# Reading a nanobody interface on a DUF3791 protein

The target is a DUF3791 domain-containing protein from an unclassified Adlercreutzia, possibly one domain of it: MAKDSEKMVDYMVMIVNEYADFSGISQKEAFSRLLSCGGIDALEESYEIEHTLPVSSTLDALNALYARSRAGLA

The starting binder is a 118-residue nanobody: QVQLQESGGGLVQAGGSLRLSCAASAALSSFRYIGWYRQAPGKERAAAAAAAPDNGTYAADSVKGRFTISRDNAKNTVYLQMNSLKPEDTAVYYCAARLVSDPSKRYWGQGTQVTVSS

The site is mostly helical, running from acidic residues such as target Glu45 and Glu50 to target Arg68, with Ile49, Leu53 and Leu65 offering nonpolar surface. All structures and binding effects here are computed predictions, not measurements.

Mutations are always in the binder, numbered sequentially rather than by an antibody scheme. Each step is made on the baseline, the best design so far, and compared with it.

## The CDR3 and CDR1 loops

Step 1. What is the predicted effect of Ser101→Asn, in CDR3?

Result: Essentially unaltered binding is predicted, and the baseline stays. Ser101 has no steady contact, whereas Asn101 forms a backbone hydrogen bond to target Arg68. An extra hydrogen bond need not pay, perhaps because it only replaces one made with water.

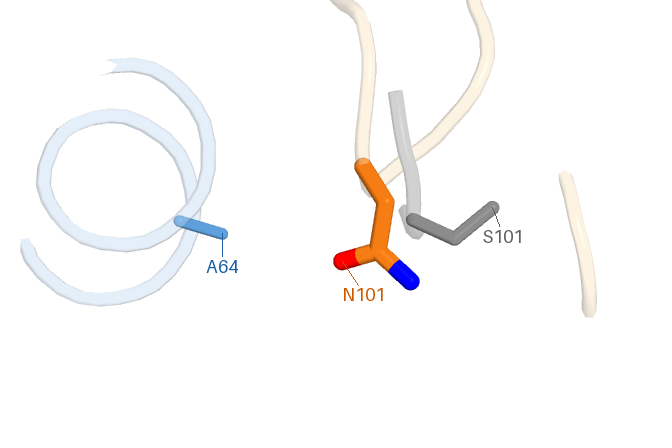
Ser101→Asn beside target Ala64, with the old side chain gray, the new one orange and target residues blue. Dashes in these pictures mark polar contacts in a single prediction; the text goes by what most predictions agree on, which may be fewer bonds.

Step 2. Which should bind more tightly, the Tyr33→Phe/Arg98→Trp variant or the baseline?

Result: The baseline, by prediction. In it, Tyr33 of CDR1 hydrogen-bonds to target Ser46 and rests against Ser46 and Ile49, while Arg98 of CDR3 bonds to the same serine and forms a salt bridge with target Glu45. The variant cannot be placed reliably. Losing the hydroxyl and the charge plausibly undoes this polar network, though we cannot apportion the blame.

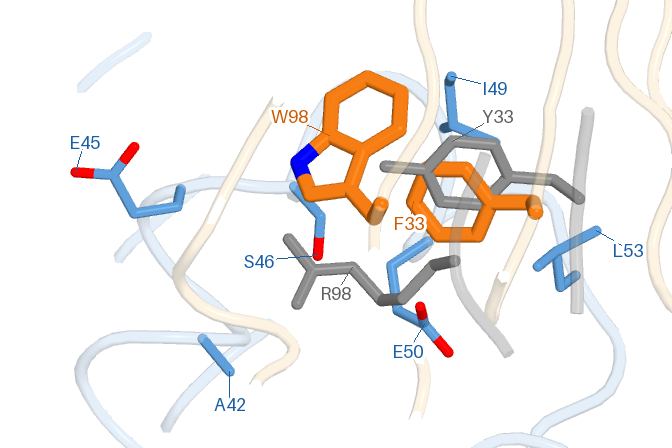
Tyr33→Phe/Arg98→Trp with target Glu45, Ser46 and Ile49.

Step 3. Does predicted binding rise after Arg32→Phe/Arg106→Lys?

Result: No, it is predicted to fall, and no trustworthy pose emerges. Arg106 of CDR3 lies against target Glu45. Arg32 of CDR1 does much more: it pairs with target Glu50, hydrogen-bonds to Ser57 and Thr58, and packs against Leu53 and Ala61. Phenylalanine cannot supply those polar bonds, making it the likelier culprit of the two.

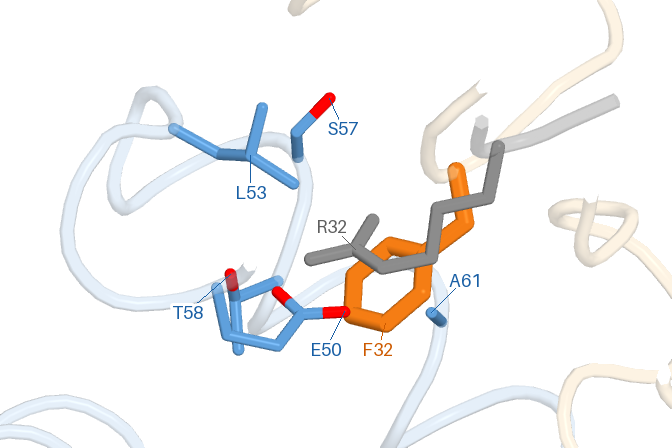
Arg32→Phe among target Glu50, Leu53, Ser57, Thr58 and Ala61.

## CDR2 and the surface around target Ile49 and Leu53

Step 4. What does Tyr58→Asp do to predicted binding?

Result: Binding is predicted to be reduced, with the pose left uncertain. The Tyr58 ring covers target Glu48, Ile49 and Thr52. Aspartate probably fails twice over, being too short to cover that surface and bringing negative charge toward a glutamate.

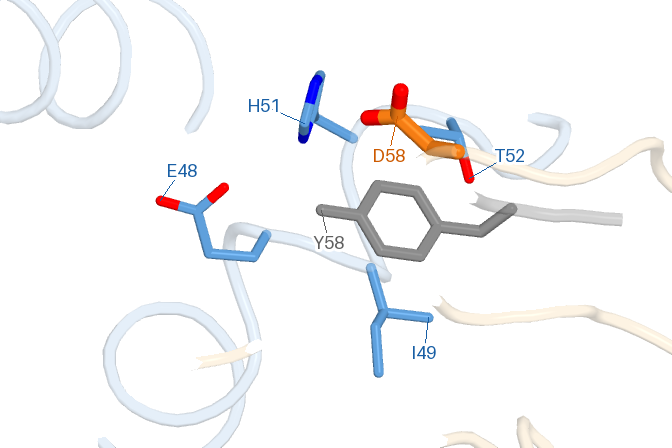
Tyr58→Asp near target Glu48, Ile49 and Thr52.

Step 5. Set Ala52→Leu against the baseline: which is predicted to hold the target more tightly?

Result: The variant, by a wide predicted margin, and it becomes the baseline. Ala52 only grazes target Leu53, whereas Leu52 packs against it. Burying nonpolar surface between two leucines apparently outweighs the contact lost between binder Ala50 and target Ile49.

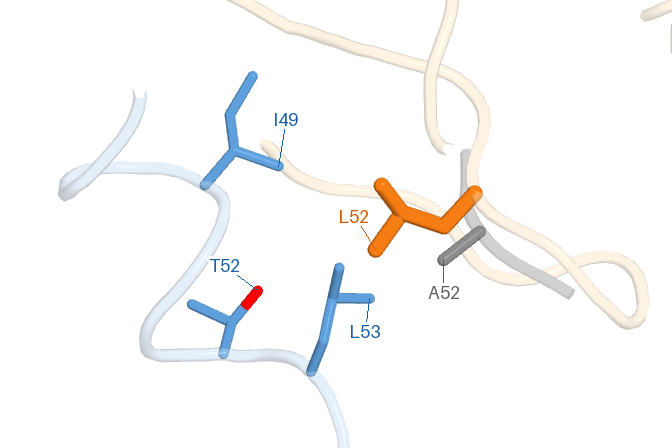
Ala52→Leu with target Ile49, Thr52 and Leu53.

## CDR3 and Arg32 of CDR1

Step 6. Is binding expected to rise after Asp102→Gly/Pro103→Ser?

Result: Yes, it rises in the prediction, and both mutations are carried forward. Asp102 gives up packing and a salt bridge with target Arg68, and Gly102 makes a backbone hydrogen bond there instead. Pro103 rests on target Ala61 and Leu65, while Ser103 merely brushes Leu65. However, binder Ser104 now settles against target Gly38 and Leu65. A more flexible loop may seat itself better, but neither mutation can claim the credit alone.

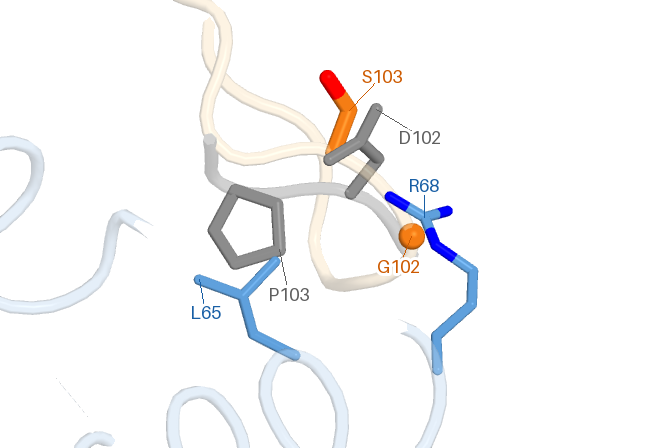
Asp102→Gly/Pro103→Ser near target Leu65 and Arg68, with the old binder laid onto the new pose.

Step 7. What follows for predicted binding from Arg32→Ile/Arg106→Leu?

Result: Sharply reduced binding is predicted. Of the Arg32 contacts, Ile32 keeps only target Leu53. Leu106 packs against target Glu45 and Ser46 but lacks the arginine's hydrogen bond to the Glu45 backbone. Binder Arg98 also switches to target Glu50, abandoning Ala42, Glu45 and Ser46. Removing two positive charges seems to leave this acidic surface short of partners.

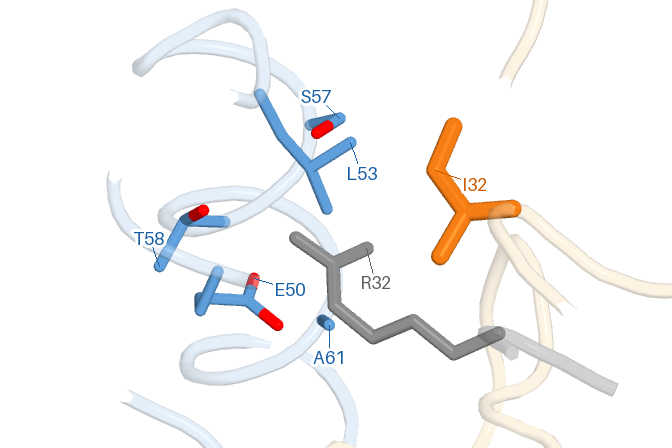
Arg32→Ile among target Glu50, Leu53, Ser57, Thr58 and Ala61.

Step 8. Which has the tighter predicted grip, Arg32→Leu/Ser101→Asp or the baseline?

Result: The baseline is predicted to be far tighter. Leu32 fits against target Leu53, Ser57 and Ala61, but the salt bridge and hydrogen bonds are gone. Asp101 only skims target Ala64, as the serine does, and Arg68. Packing alone seems a poor substitute for Arg32, although the aspartate may contribute to the loss.

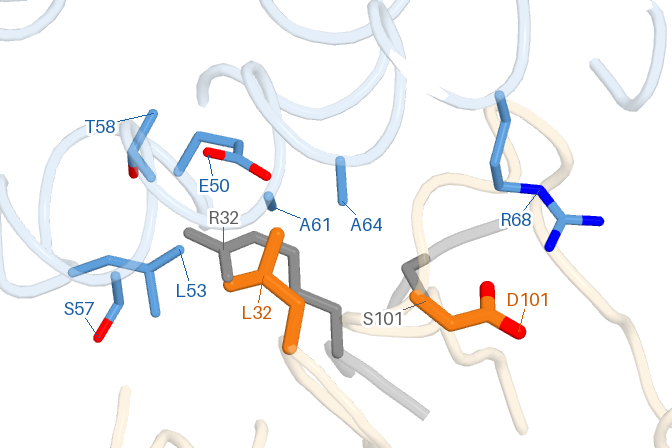
Arg32→Leu/Ser101→Asp with target Glu50, Leu53, Ser57, Ala61, Ala64 and Arg68.

Step 9. Does Ser101→Gly/Arg106→Lys raise predicted binding?

Result: No, the prediction is for weaker binding. Gly101 retains the faint contact with target Ala64, and Lys106 retains both the packing and the backbone hydrogen bond at target Glu45. The contacts do not explain this loss.

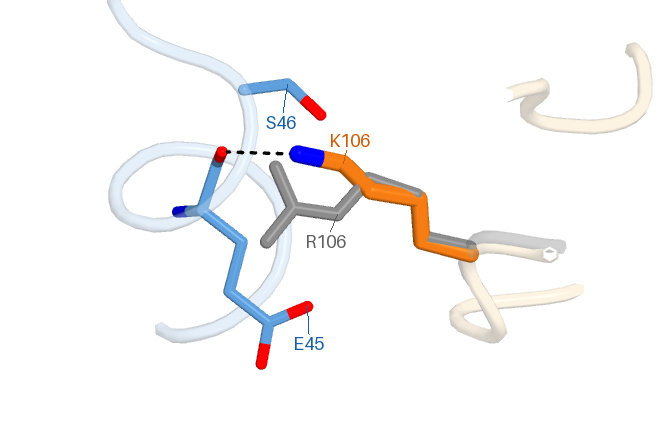
Arg106→Lys beside target Glu45 and Ser46.

Step 10. How does Ser104→Ile affect predicted binding?

Result: Modelled binding is reduced. Ile104 keeps the serine's contacts with target Gly38 and Leu65 and adds Ala42. Binder Arg98 gains a hydrogen bond to the backbone of that alanine, while binder Arg32 loses its packing on target Ala61. More contacts evidently need not mean a better design; the branched side chain may nudge the interface out of its preferred fit.

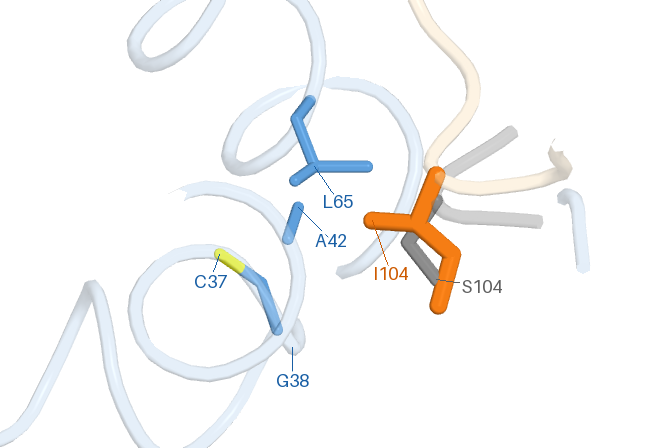
Ser104→Ile with target Cys37, Gly38, Ala42 and Leu65.

Step 11. Between Arg32→Ser/Ser101→Lys and the baseline, which should bind more tightly?

Result: The prediction strongly favors the baseline, and the variant has no dependable pose. Serine is polar, but presumably too short to span target Glu50, Ser57 and Thr58 as Arg32 does. Lys101 replaces a residue with only a glancing contact at target Ala64, and its own effect cannot be separated.

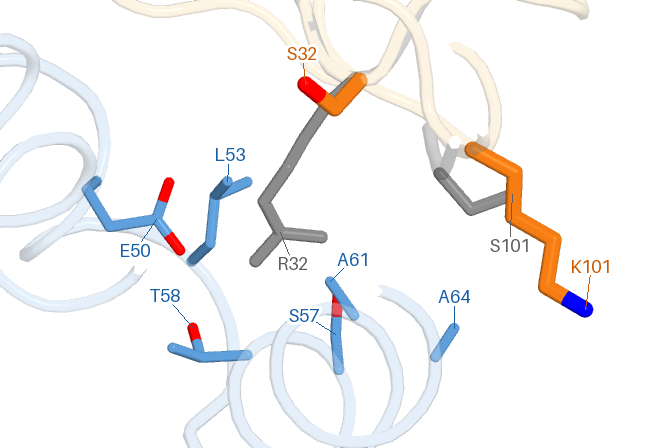
Arg32→Ser/Ser101→Lys near target Glu50, Ser57, Thr58 and Ala64, with the variant laid onto the earlier design's pose.

Step 12. Does predicted binding go up with Ser101→Asn/Ser103→Pro?

Result: Yes, it is predicted to rise, and this variant becomes the baseline. The new contacts are light: Asn101 adds target Arg68 to Ala64, and Pro103 adds target Arg68 and Ala74 to Leu65. Binder Arg32 regains a hydrogen bond to the backbone of target Ser57, while binder Ser104 leaves target Gly38. Asn101 makes little difference in step 1, so the restored proline may be steadying the loop, but the loop has changed since then and the credit stays with the pair.

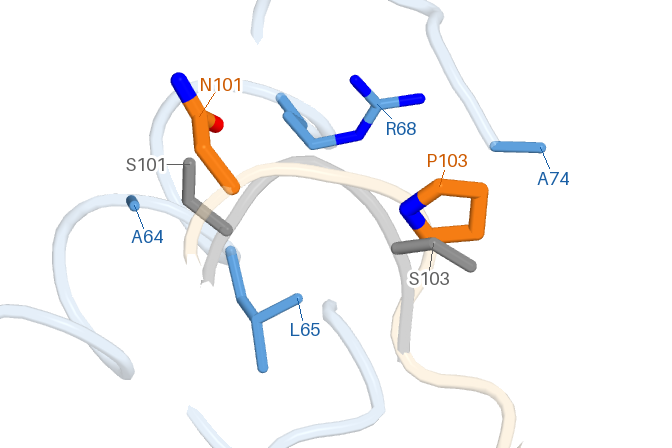
Ser101→Asn/Ser103→Pro with target Ala64, Leu65, Arg68 and Ala74.

Step 13. What is the predicted consequence of Arg32→Ile/Lys105→Pro?

Result: Greatly reduced binding is predicted, without a reliable pose. Lys105 has no steady target contact, though proline could distort CDR3. The simpler inference is that isoleucine cannot replace the bonds from Arg32 to target Glu50, Ser57 and Thr58.

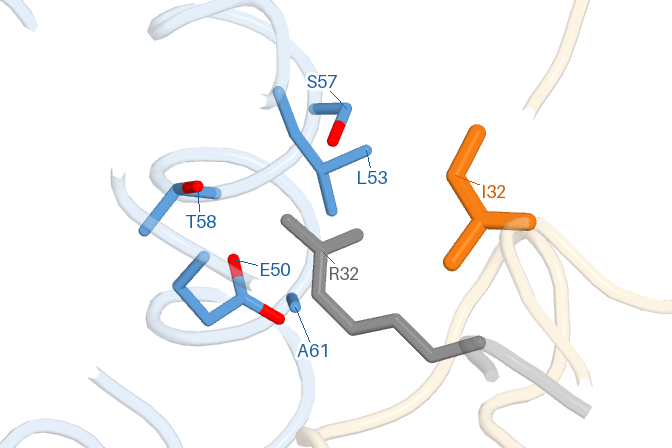
Arg32→Ile near target Glu50, Leu53, Ser57 and Thr58.

Step 14. Which is expected to bind more tightly, Arg32→Ile/Ser104→Arg or the baseline?

Result: The baseline, by a large computed margin; the variant's placement is again uncertain. Ser104, which rests on target Leu65, gives way to a long, charged side chain. An arginine there evidently does not make up for the one removed at position 32, and may do harm of its own.

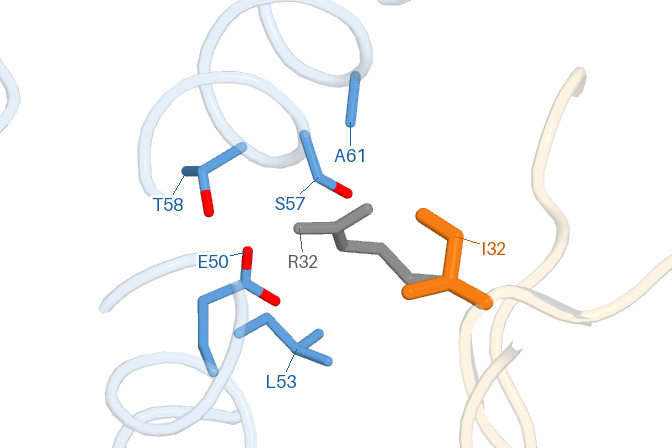
Arg32→Ile near target Glu50, Leu53 and Thr58, with the variant laid onto the earlier design's pose.

Step 15. Does Arg32→Ile/Val100→Asp increase predicted binding?

Result: No, predicted binding falls steeply, and the pose shifts. Ile32 only grazes target Leu53 and Ser57. Val100 has no steady contact, whereas Asp100 brushes target Asp60, Ala61 and Ala64, bringing like charges close. Binder Tyr33 loses target Ser46 and binder Leu52 loses target Leu53, so the disruption spreads beyond the mutated positions.

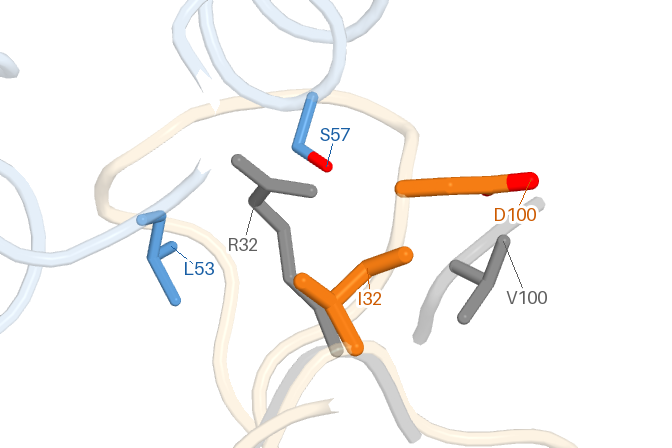
Arg32→Ile/Val100→Asp with target Leu53 and Ser57, the old binder laid onto the new pose.

## The CDR2 and CDR3 loops

Step 16. What happens to predicted binding with Leu52→Gly/Val100→Asp?

Result: Much weaker binding is predicted. Gly52 loses the leucine's packing on target Leu53, and position 100 has no steady contact before or after. Binder Pro53 now meets target Leu53 and binder Ala50 returns to target Ile49, apparently without compensating. This fits the value of a larger nonpolar residue in step 5, though Asp100 may share the blame.

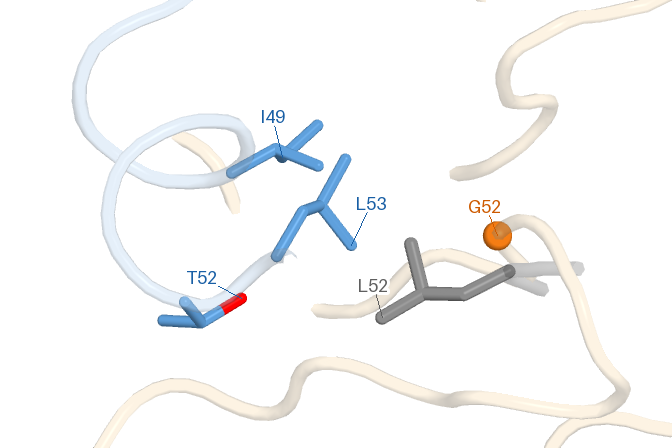
Leu52→Gly with target Ile49, Thr52 and Leu53.

Step 17. Which binds more tightly in the model, Asp54→Asn or the baseline?

Result: Neither; they are predicted to be about equivalent, so the baseline stays. This CDR2 position makes no steady target contact with either residue, which probably explains why its charge matters little. Binder Arg32 loses its hydrogen bond to the backbone of target Ser57 at no evident cost.

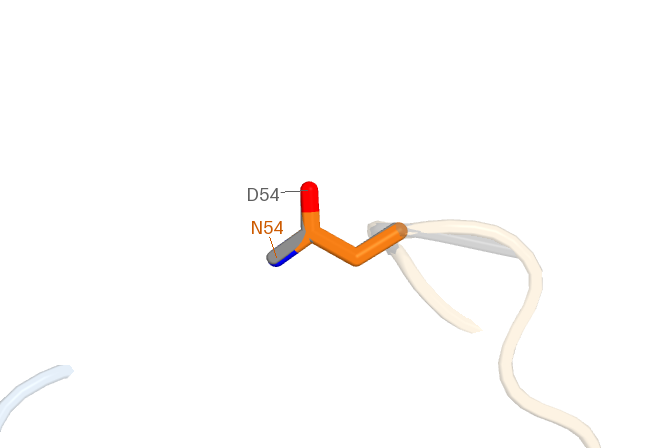
Asp54→Asn, with no target residue close enough to be drawn.

Step 18. Is binding predicted to rise after Ser104→Arg/Arg106→Lys?

Result: No, a large fall is predicted. Arg104 trades the serine's contact with target Leu65 for packing on Gly38 and Ala42 and a salt bridge with Glu45. Lys106 keeps the contacts of Arg106, but binder Arg98 loses target Ala42, Glu45 and Ser46. The new arginine appears to displace an established one, although the lysine's part is not isolated.

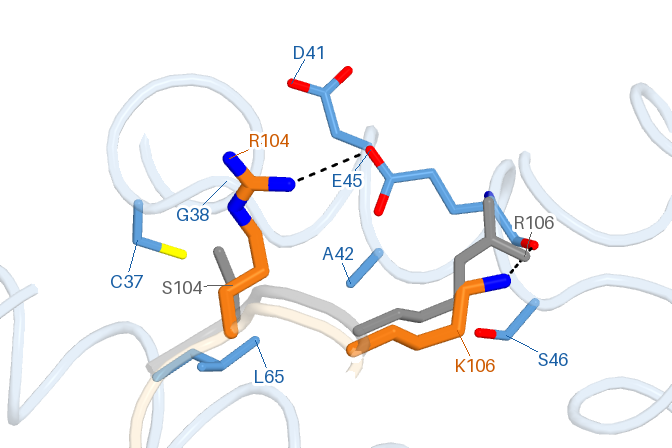
Ser104→Arg/Arg106→Lys with target Gly38, Ala42, Glu45, Ser46 and Leu65.

## What this target wants from a binder

The best design is the step 12 variant, which differs from the start by Ala52→Leu/Ser101→Asn/Asp102→Gly: QVQLQESGGGLVQAGGSLRLSCAASAALSSFRYIGWYRQAPGKERAAAAAALPDNGTYAADSVKGRFTISRDNAKNTVYLQMNSLKPEDTAVYYCAARLVNGPSKRYWGQGTQVTVSS

It is predicted to bind far better than the start, with a confidently modelled interface.

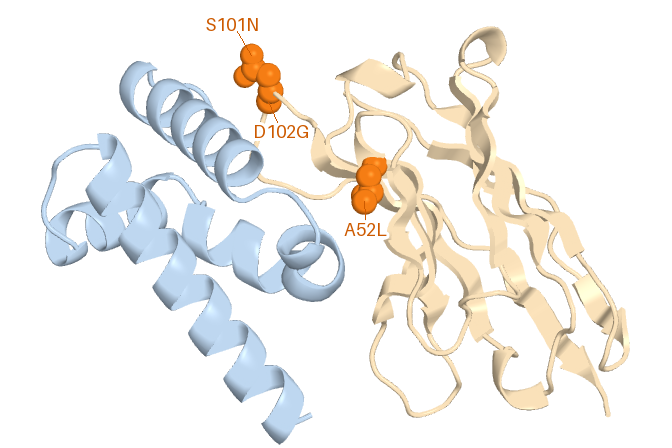
The whole final complex, with the target pale blue, the binder pale orange and side chains that differ from the start as orange spheres.

The predictions favor long, positive side chains facing the target's glutamates. Binder Arg32 ties together target Glu50, Ser57 and Thr58, and every variant lacking it fares worse, though each carries a second mutation. Binder Arg98 and Arg106 engage target Glu45, while binder Tyr33 joins Arg98 in bonding to target Ser46.

They also favor nonpolar cover for the target's Ile49 and Leu53. Binder Tyr33, Tyr58 and the framework residues Tyr37 and Ala47 surround the isoleucine, and Leu52 against target Leu53 gives the clearest gain from a single mutation. In CDR3, the favored combination is Asn101 and Pro103 flanking Gly102, whose backbone bonds to target Arg68, followed by a small Ser104 against target Leu65.

The predictions argue against replacing binder Arg32 with a nonpolar or short residue, putting an acid at position 58, or adding bulk at 104. Variants with Lys106 or Asp100 also fare worse, although neither is tested alone. Above all, they discourage buying a new contact at the expense of the arginine network already in place.